# Mutational analysis of a nanobody designed against glucosamine 6-phosphate N-acetyltransferase

Target, glucosamine 6-phosphate N-acetyltransferase from Poales: MTQTQACFADLATLGDNHYVGVIEDPVSGRILASGSVLIERKFIRGGCKVGHIEDVVVDKAARRIHLGQRIVDHLVHYAKTIGCYKVILDCKPDLRGFYKKCGFVESNVQMALYF

Starting nanobody (VHH): QVQLVESGGGLVQAGGSLRLSCAASGSNFRIVLMGWYRQAPGKQRELVAVINRRGRKLYADSVEGRSTISSDNAKNTVYLQLSSLKPEDTAVYYCNAMSRDPGEPIEFDSYWGQGTQVTVSS

Co-folded model of the target and the binder:
Amino acid sequence: MTQTQACFADLATLGDNHYVGVIEDPVSGRILASGSVLIERKFIRGGCKVGHIEDVVVDKAARRIHLGQRIVDHLVHYAKTIGCYKVILDCKPDLRGFYKKCGFVESNVQMALYF
Amino acid sequence: QVQLVESGGGLVQAGGSLRLSCAASGSNFRIVLMGWYRQAPGKQRELVAVINRRGRKLYADSVEGRSTISSDNAKNTVYLQLSSLKPEDTAVYYCNAMSRDPGEPIEFDSYWGQGTQVTVSS
């Protein structure tokens, strides 16, 4: 179920660097949780990889079955399997507790410049 | 609340193609994932394809290589190009949107269109 995705310059190459994971309801096939990992390749130390988790969402009705942690754990596992030495993400302050339960620690502050 | 309007279904001969579209509208919503499901008579609804706001896509095995999902984020519209259609692709195709209310951390609600019929004749 690995999905290939491309930026517009070169479709085939960029698809290898992005993964979308889902958790489906086995009866209905409905997606209950989803998230993605963008793989950044570095040109140092043998081509180290960093995973960037993005777009984590969980069905409102499924909150009692820990799907948020499960989808994050799945993405972390994927990143480890393909050789990332770390996984990072950015989140709103009210999600700090959620990601701490997933094993993340606060590291830095995101700075954005909007046009 | 989110309203979804599908279009593009119809009757087509085997081997043919169709392009489905789905536009989302409403207020106080942020779509995080859109996609297509289908339901053939007597069968359960099944995932066909989904796309997130960054353009990343996931396809069901049954349609891999024969479908392409794409989006126009400015219009909150998603498209499904179906090609090399087979009689077993006959189904009602439903658009789905997963949307968060402003201020919700990571939780979404699912919204569904009313469906568009695709019929593939031999």

The target site spans strand residues including His18, Val20, Val22, Leu32 to Ser34 and Val57 to Asp59. It also takes in the Val27 to Ile31 loop, loop residues Asp55, Val56 and Lys60, and helical Leu95 and Phe98. Numbering is sequential along each chain and follows no antibody scheme.

All structures and statements about binding here come from computation, not experiment. Each variant mutates the nanobody and is compared with the reference, the best design up to that point, which is initially the starting sequence.

## 1. R100W

Binder Arg100, in CDR3, lies near the like charge of target Lys92. R100W is predicted to destabilize the complex greatly, and no reliable pose emerges. Tryptophan removes the apparent repulsion, but its rigid ring may be harder to accommodate than a flexible arginine.

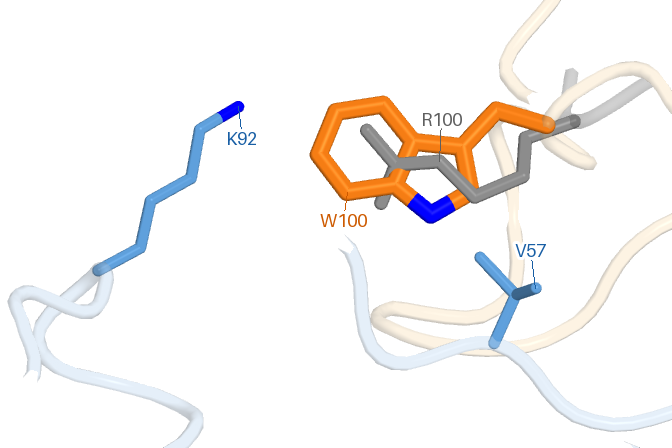
R100W near target Val57 and Lys92, with the old side chain in gray, the new one in orange and target residues in blue. In every panel, a dashed line is a polar contact in that particular model; the discussion ignores those that don't recur across predictions.

## 2. Y59N

Tyr59, in the binder's CDR2, has no persistent contact with the target. With Y59N, predicted affinity is about the same. Asparagine is equally uninvolved, and a salt bridge from binder Glu107 to target Arg63 disappears at little apparent cost. The reference is unchanged.

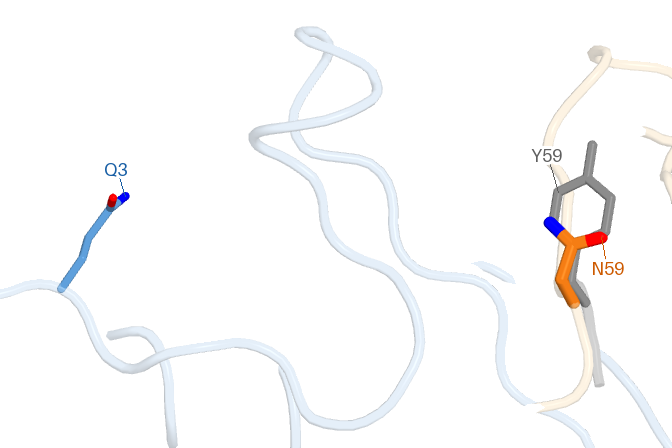
Y59N, shown with target Gln3.

## 3. M98W

Binder Met98, in CDR3, rests against target Ile31. The modelled interaction gets much weaker with M98W, and the nanobody cannot be placed with confidence. Both side chains are hydrophobic, so the likely problem is shape: a broad indole may not fit where a slender methionine does.

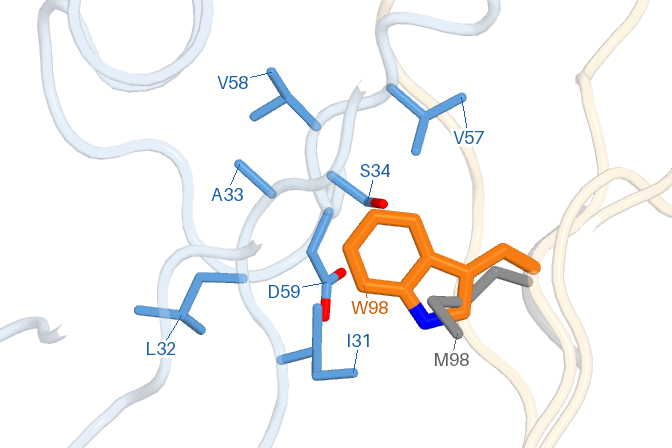
M98W beside target Ile31 to Ser34 and Val57 to Asp59.

## 4. N52K/S110E

In the binder, CDR2 Asn52 grazes target Ser36 and Asp55, while CDR3 Ser110 grazes target Arg30 and Asp59. N52K/S110E is predicted to diminish binding sharply, leaving no dependable pose. Each mutation puts a longer, charged side chain at a close approach to the target, which could cause crowding, but their effects cannot be separated.

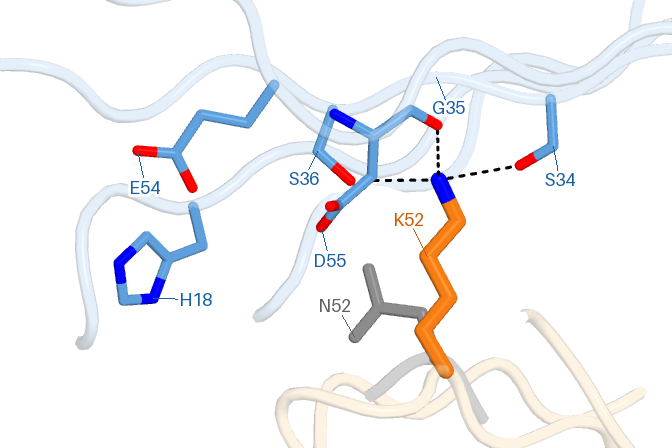
N52K among target His18, Ser34, Ser36, Glu54 and Asp55.

## 5. R56Y/L58K

Binder Arg56 hydrogen-bonds to target His18 and packs against it and Val20, and its CDR2 neighbor Leu58 meets target Val22. R56Y/L58K leaves predicted affinity essentially unchanged and is not kept. The tyrosine lies against target Leu14, His18, Val20 and Leu38, while the lysine still reaches Val22, presumably through its aliphatic stem. Broader packing may offset the lost hydrogen bond.

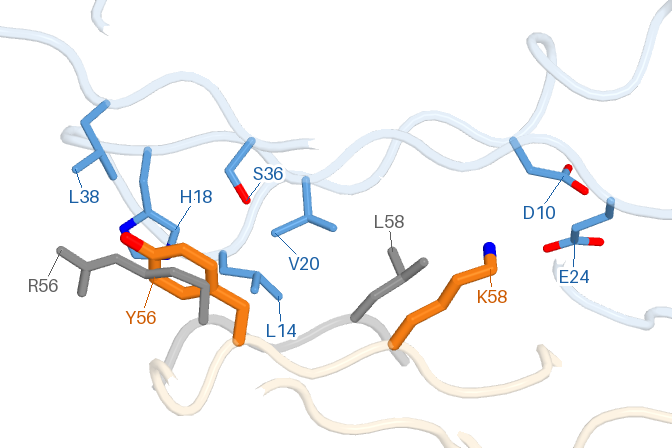
R56Y/L58K with target residues including Leu14, His18, Val20, Glu24 and Leu38.

## 6. V50I/P105R

The binder's CDR2 Val50 contacts target Ile31, and its CDR3 Pro105 contacts target Leu95. With V50I/P105R the modelled interaction holds steady, so the reference stands. The isoleucine only brushes target Val20 and Val22, whereas the arginine keeps the Leu95 contact and hydrogen-bonds to the backbone of target Asp94. Binder Glu104 gains a salt bridge to target Lys60, and binder Ile106 packs against target Val58. These added contacts bring no clear net benefit.

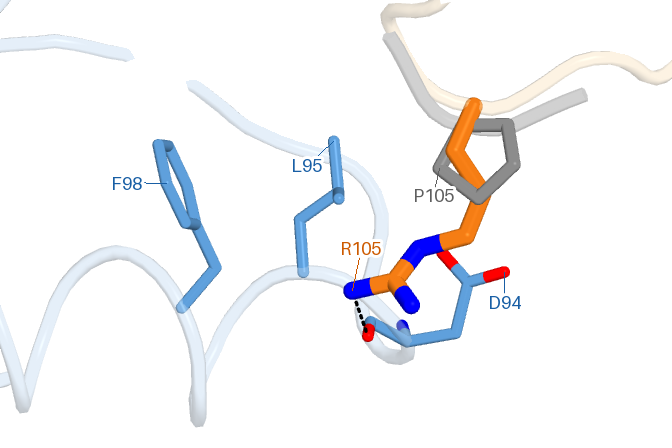
P105R next to target Asp94, Leu95 and Phe98.

## 7. D101Q

Binder Asp101, in CDR3, forms a salt bridge with target Lys60. D101Q is predicted neither to boost nor to diminish binding appreciably, and is set aside. Glutamine makes no lasting contact, and binder Asp109 also loses its bridge to that lysine, but binder Glu104 forms one. The acidic residues of CDR3 seem able to stand in for one another.

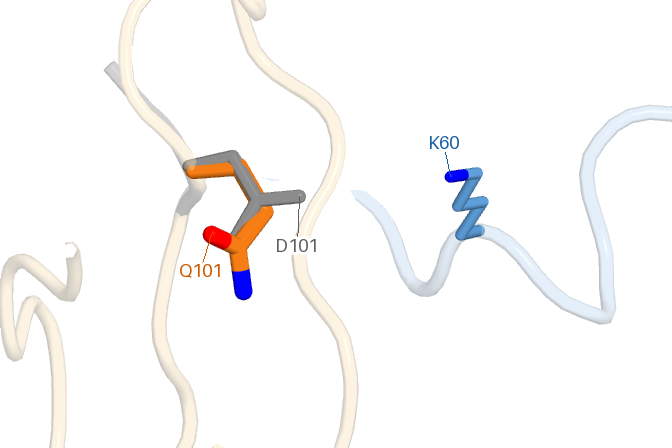
D101Q with target Lys60.

## 8. K57H/F108Y

Binder Lys57, in CDR2, has no regular target partner. CDR3 Phe108 packs against target Leu32, Val57, Val58 and Asp59, and its backbone hydrogen-bonds to that of target Val58 and Lys60. Predicted affinity is far lower for K57H/F108Y, which has no credible pose. A hydroxyl forced into a largely nonpolar contact is a plausible cause, although the histidine cannot be excluded.

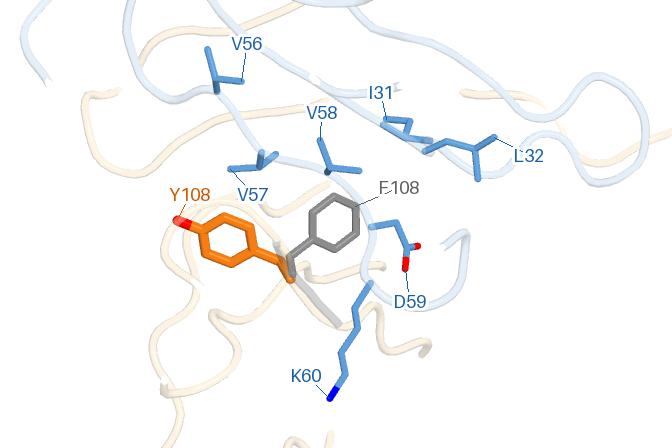
F108Y among target Ile31, Leu32 and Val56 to Lys60.

## 9. R54H/M98Y

Binder Arg54, in CDR2, forms salt bridges with target Glu54 and Asp55, and binder Met98 contacts target Ile31. R54H/M98Y is predicted to destabilize the complex, and its pose is uncertain. Histidine is shorter than arginine and mostly uncharged, while tyrosine, like tryptophan in variant 3, puts a ring at position 98. Either could contribute.

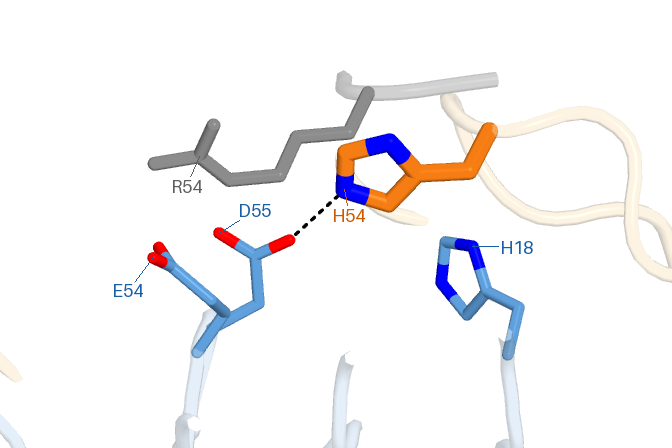
R54H near target His18, Glu54 and Asp55.

## 10. Y59M

This variant returns to binder Tyr59, which makes no sustained target contact. Y59M has little effect on the modelled interaction and is not carried forward. Methionine finds no partner either, though binder Arg56 stops packing against target Val20. Together with Y59N, this suggests that position 59 is tolerant because it lies outside the interface.

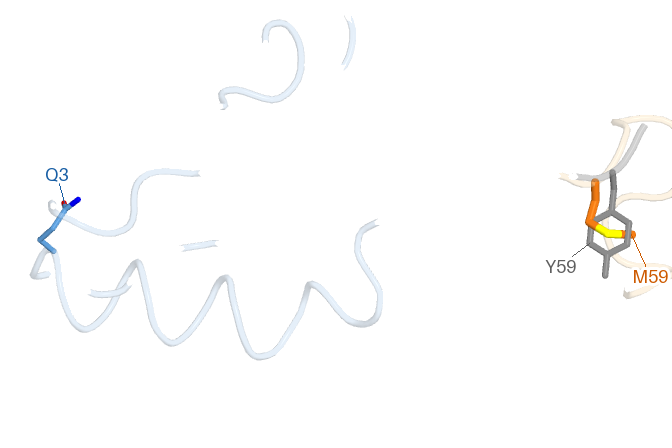
Y59M, shown with target Gln3.

## 11. G55T/F108Y

Binder Gly55, in CDR2, has no consistent contact, while binder Phe108 sits against target Leu32 and Val57 to Asp59. G55T/F108Y is predicted to diminish binding severely, and no trustworthy pose results. F108Y is common to this variant and variant 8, which strengthens the suspicion that the hydroxyl is poorly tolerated. It is never tested alone, however, and replacing glycine could strain the CDR2 turn.

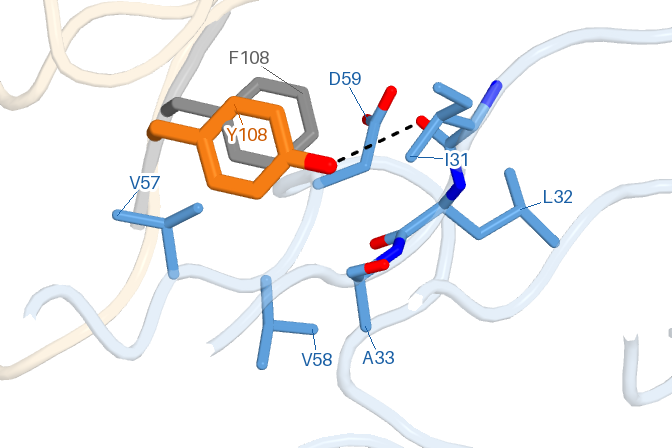
F108Y with target Ile31 to Ala33 and Val57 to Asp59.

## 12. K57T/M98L

Binder Lys57 has no stable target contact, and binder Met98 lies against target Ile31. K57T/M98L is predicted to stabilize the complex and becomes the reference.

Leucine keeps the Ile31 contact, and threonine lightly touches target Val20. Binder Arg100 gains a salt bridge to target Asp55, while binder Val50 and Pro105 lose their packing on target Ile31 and Leu95, respectively. Compact, nonpolar leucine may fit where aromatic rings apparently do not, but the gain belongs to the pair.

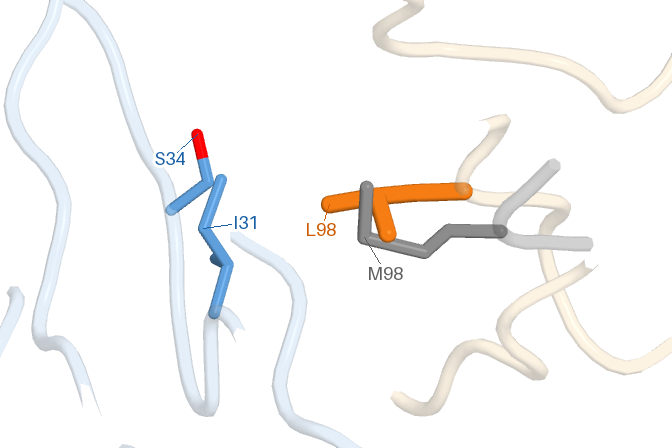
M98L beside target Ile31 and Ser34.

## 13. D109P

Binder Asp109, in CDR3, forms a salt bridge with target Lys60. Predicted affinity is lower with D109P. Proline only skims the lysine, and the interface shifts: binder Leu98 trades target Ile31 for Val57, and binder Arg100 loses its bridge to target Asp55. Binder Tyr37 also loses a hydrogen bond to the backbone of target Gly29. Because the Asp109 bridge vanished harmlessly in variant 7, proline's backbone constraint next to binder Phe108 may matter more than the missing charge.

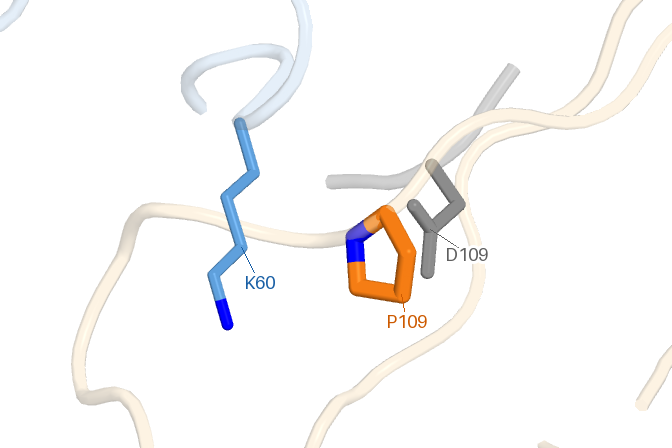
D109P with target Lys60.

## 14. V32K

Binder Val32, in CDR1, packs against target Val57. V32K is predicted to destabilize the complex strongly, with no well-defined pose. Lysine probably brings too much length and charge to a small hydrophobic contact, even with target Asp55 nearby.

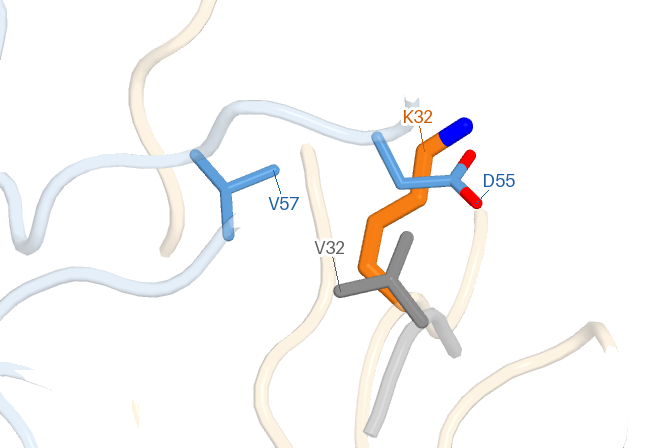
V32K near target Asp55 and Val57.

## 15. L33F/I106M

In the binder, CDR1 Leu33 makes only glancing contact with target Val20, Val22, Ile31 and Ser34. CDR3 Ile106 packs against target Val56, Leu95 and Phe98 and forms a backbone hydrogen bond with target Val58. The modelled interaction gets stronger with L33F/I106M, which is adopted as the reference.

Phenylalanine packs against target Val22 and Ile31, and methionine preserves the isoleucine's contacts. Framework Leu47 gains a backbone hydrogen bond with target Ser28, while binder Tyr37 loses one to target Ile31 and binder Leu58 leaves target Val22. The ring may fill space that leucine left open, though neither mutation is isolated.

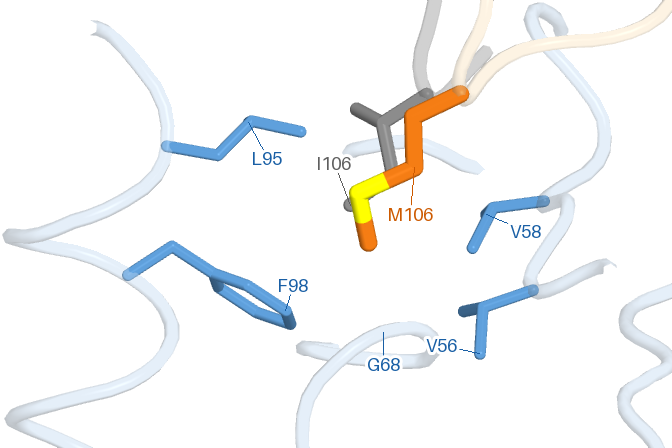
I106M among target Val56, Val58, Gly68, Leu95 and Phe98.

## 16. R54K

In the current reference, binder Arg54 hydrogen-bonds to and packs against target His18. Predicted affinity is comparable with R54K, and arginine stays. Lysine retains the packing and exchanges the hydrogen bond for salt bridges to target Glu54 and Asp55, apparently an even trade.

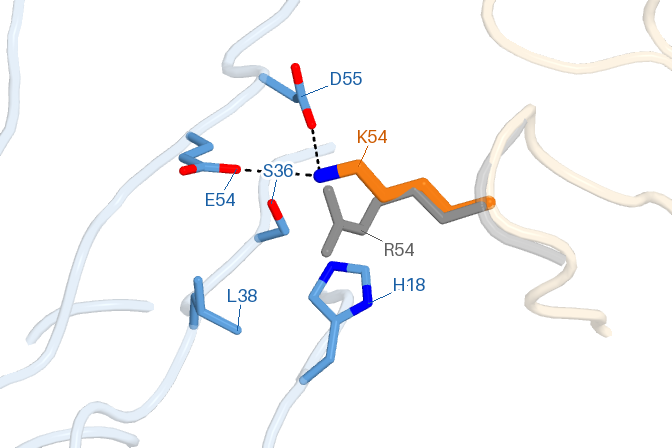
R54K with target His18, Ser36, Leu38, Glu54 and Asp55.

## 17. R54F

Binder Arg54, with its hydrogen bond and packing at target His18, is next replaced by an aromatic residue. R54F is predicted to leave the stability of the complex about level and is not retained. The ring lies against target His18 and Asp55. Positive charge thus appears optional here, perhaps because packing can replace polar contacts.

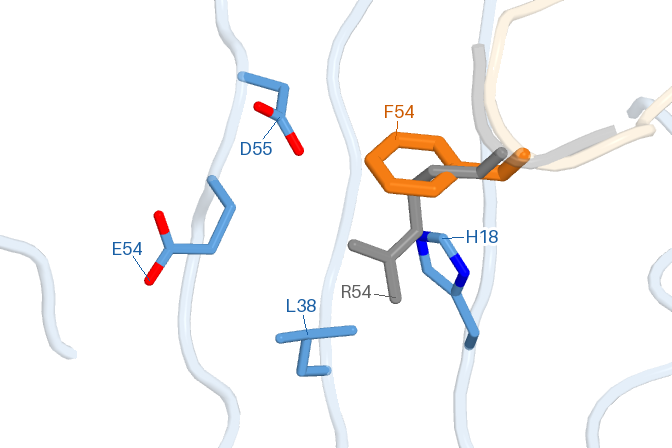
R54F near target His18, Leu38, Glu54 and Asp55.

## 18. R56A

Binder Arg56 at this stage only packs against target Val20. R56A is predicted to boost binding and becomes the reference. Alanine keeps that contact, while binder Phe33 gains packing on target Ser34 and binder Asp101 on target Lys60. Removing a long, charged side chain with no polar partner may let the surfaces settle together. Bulk is not necessarily harmful, since tyrosine was tolerated here alongside L58K.

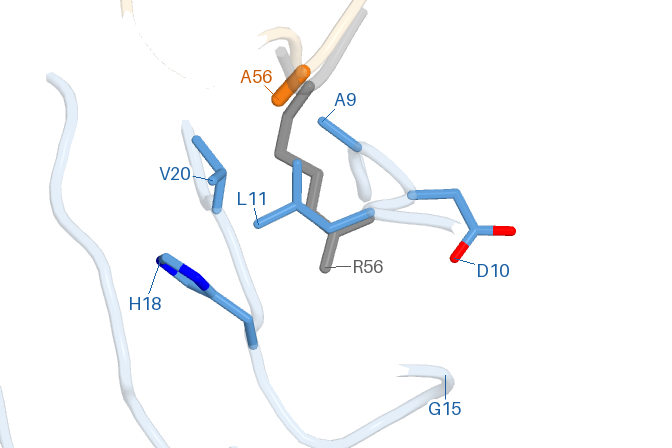
R56A with target residues including Leu11, Gly15, His18 and Val20.

## 19. R54K/L98S

Binder Arg54 now engages target His18 and forms a salt bridge with target Asp55, while binder Leu98 contacts target Ile31. With R54K/L98S the modelled interaction gets weaker. Lysine makes the same contacts as in variant 16, but serine has no steady partner. Binder Arg100 loses its packing on target Val57, although binder Asp109 gains some on target Lys60. As R54K alone was neutral in the preceding reference, lost hydrophobic contact at position 98 is the likelier cause.

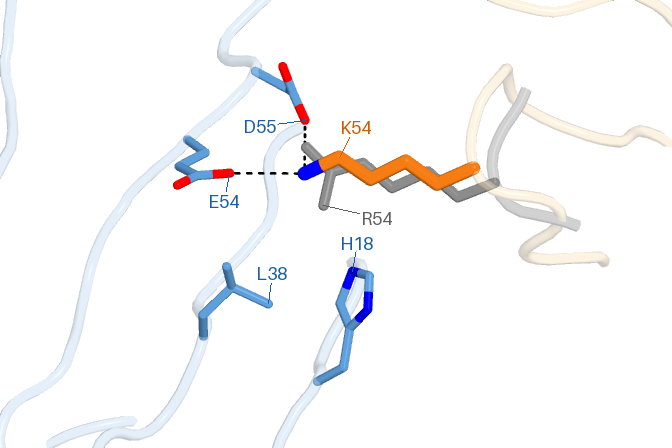
R54K beside target His18, Leu38, Glu54 and Asp55.

## Final design

The best design is variant 18, carrying L33F/R56A/K57T/M98L/I106M. Its predicted affinity is much higher than that of the starting nanobody, and its interface is modelled with moderate confidence.

Final sequence: QVQLVESGGGLVQAGGSLRLSCAASGSNFRIVFMGWYRQAPGKQRELVAVINRRGATLYADSVEGRSTISSDNAKNTVYLQLSSLKPEDTAVYYCNALSRDPGEPMEFDSYWGQGTQVTVSS

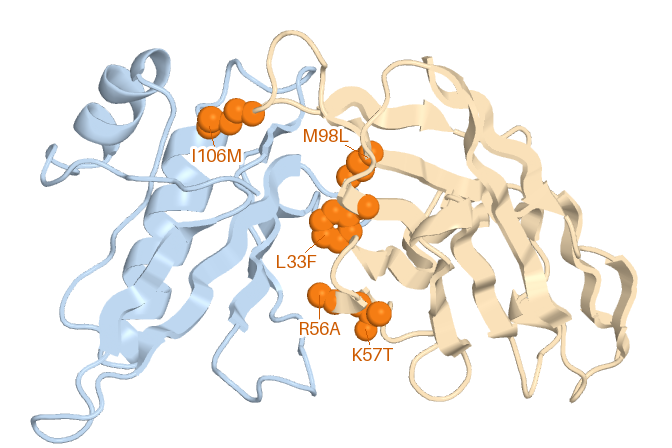
The final complex, with the target in pale blue, the binder in pale orange and side chains that differ from the start as orange spheres.

## What the predictions favor

The predictions favor a hydrophobic CDR3 that pairs its backbone with target Val58 and Lys60. Binder Phe108 covers target Leu32 and Val57 to Asp59, and methionine or isoleucine at 106 meets target Val56 and Phe98. Position 98 suits a medium aliphatic side chain against target Ile31, with leucine in the best design. Acidic CDR3 residues complement target Lys60, though no single salt bridge appears essential.

Around this core, framework Tyr37, Leu47 and Trp112 hold the target's Ser28 to Arg30 loop. Binder Phe33, introduced together with Met106, ends up against target Ser34. Alanine is preferred to arginine at 56, facing target Val20. Position 54 accepts arginine, lysine or phenylalanine beside target His18, and position 59 appears permissive.

The clearest things to avoid are tryptophan at 98 or 100, lysine at 32 and proline at 109. Tyrosine or serine at 98, tyrosine at 108 and the N52K/S110E combination also look unfavorable, although that evidence comes only from paired mutations.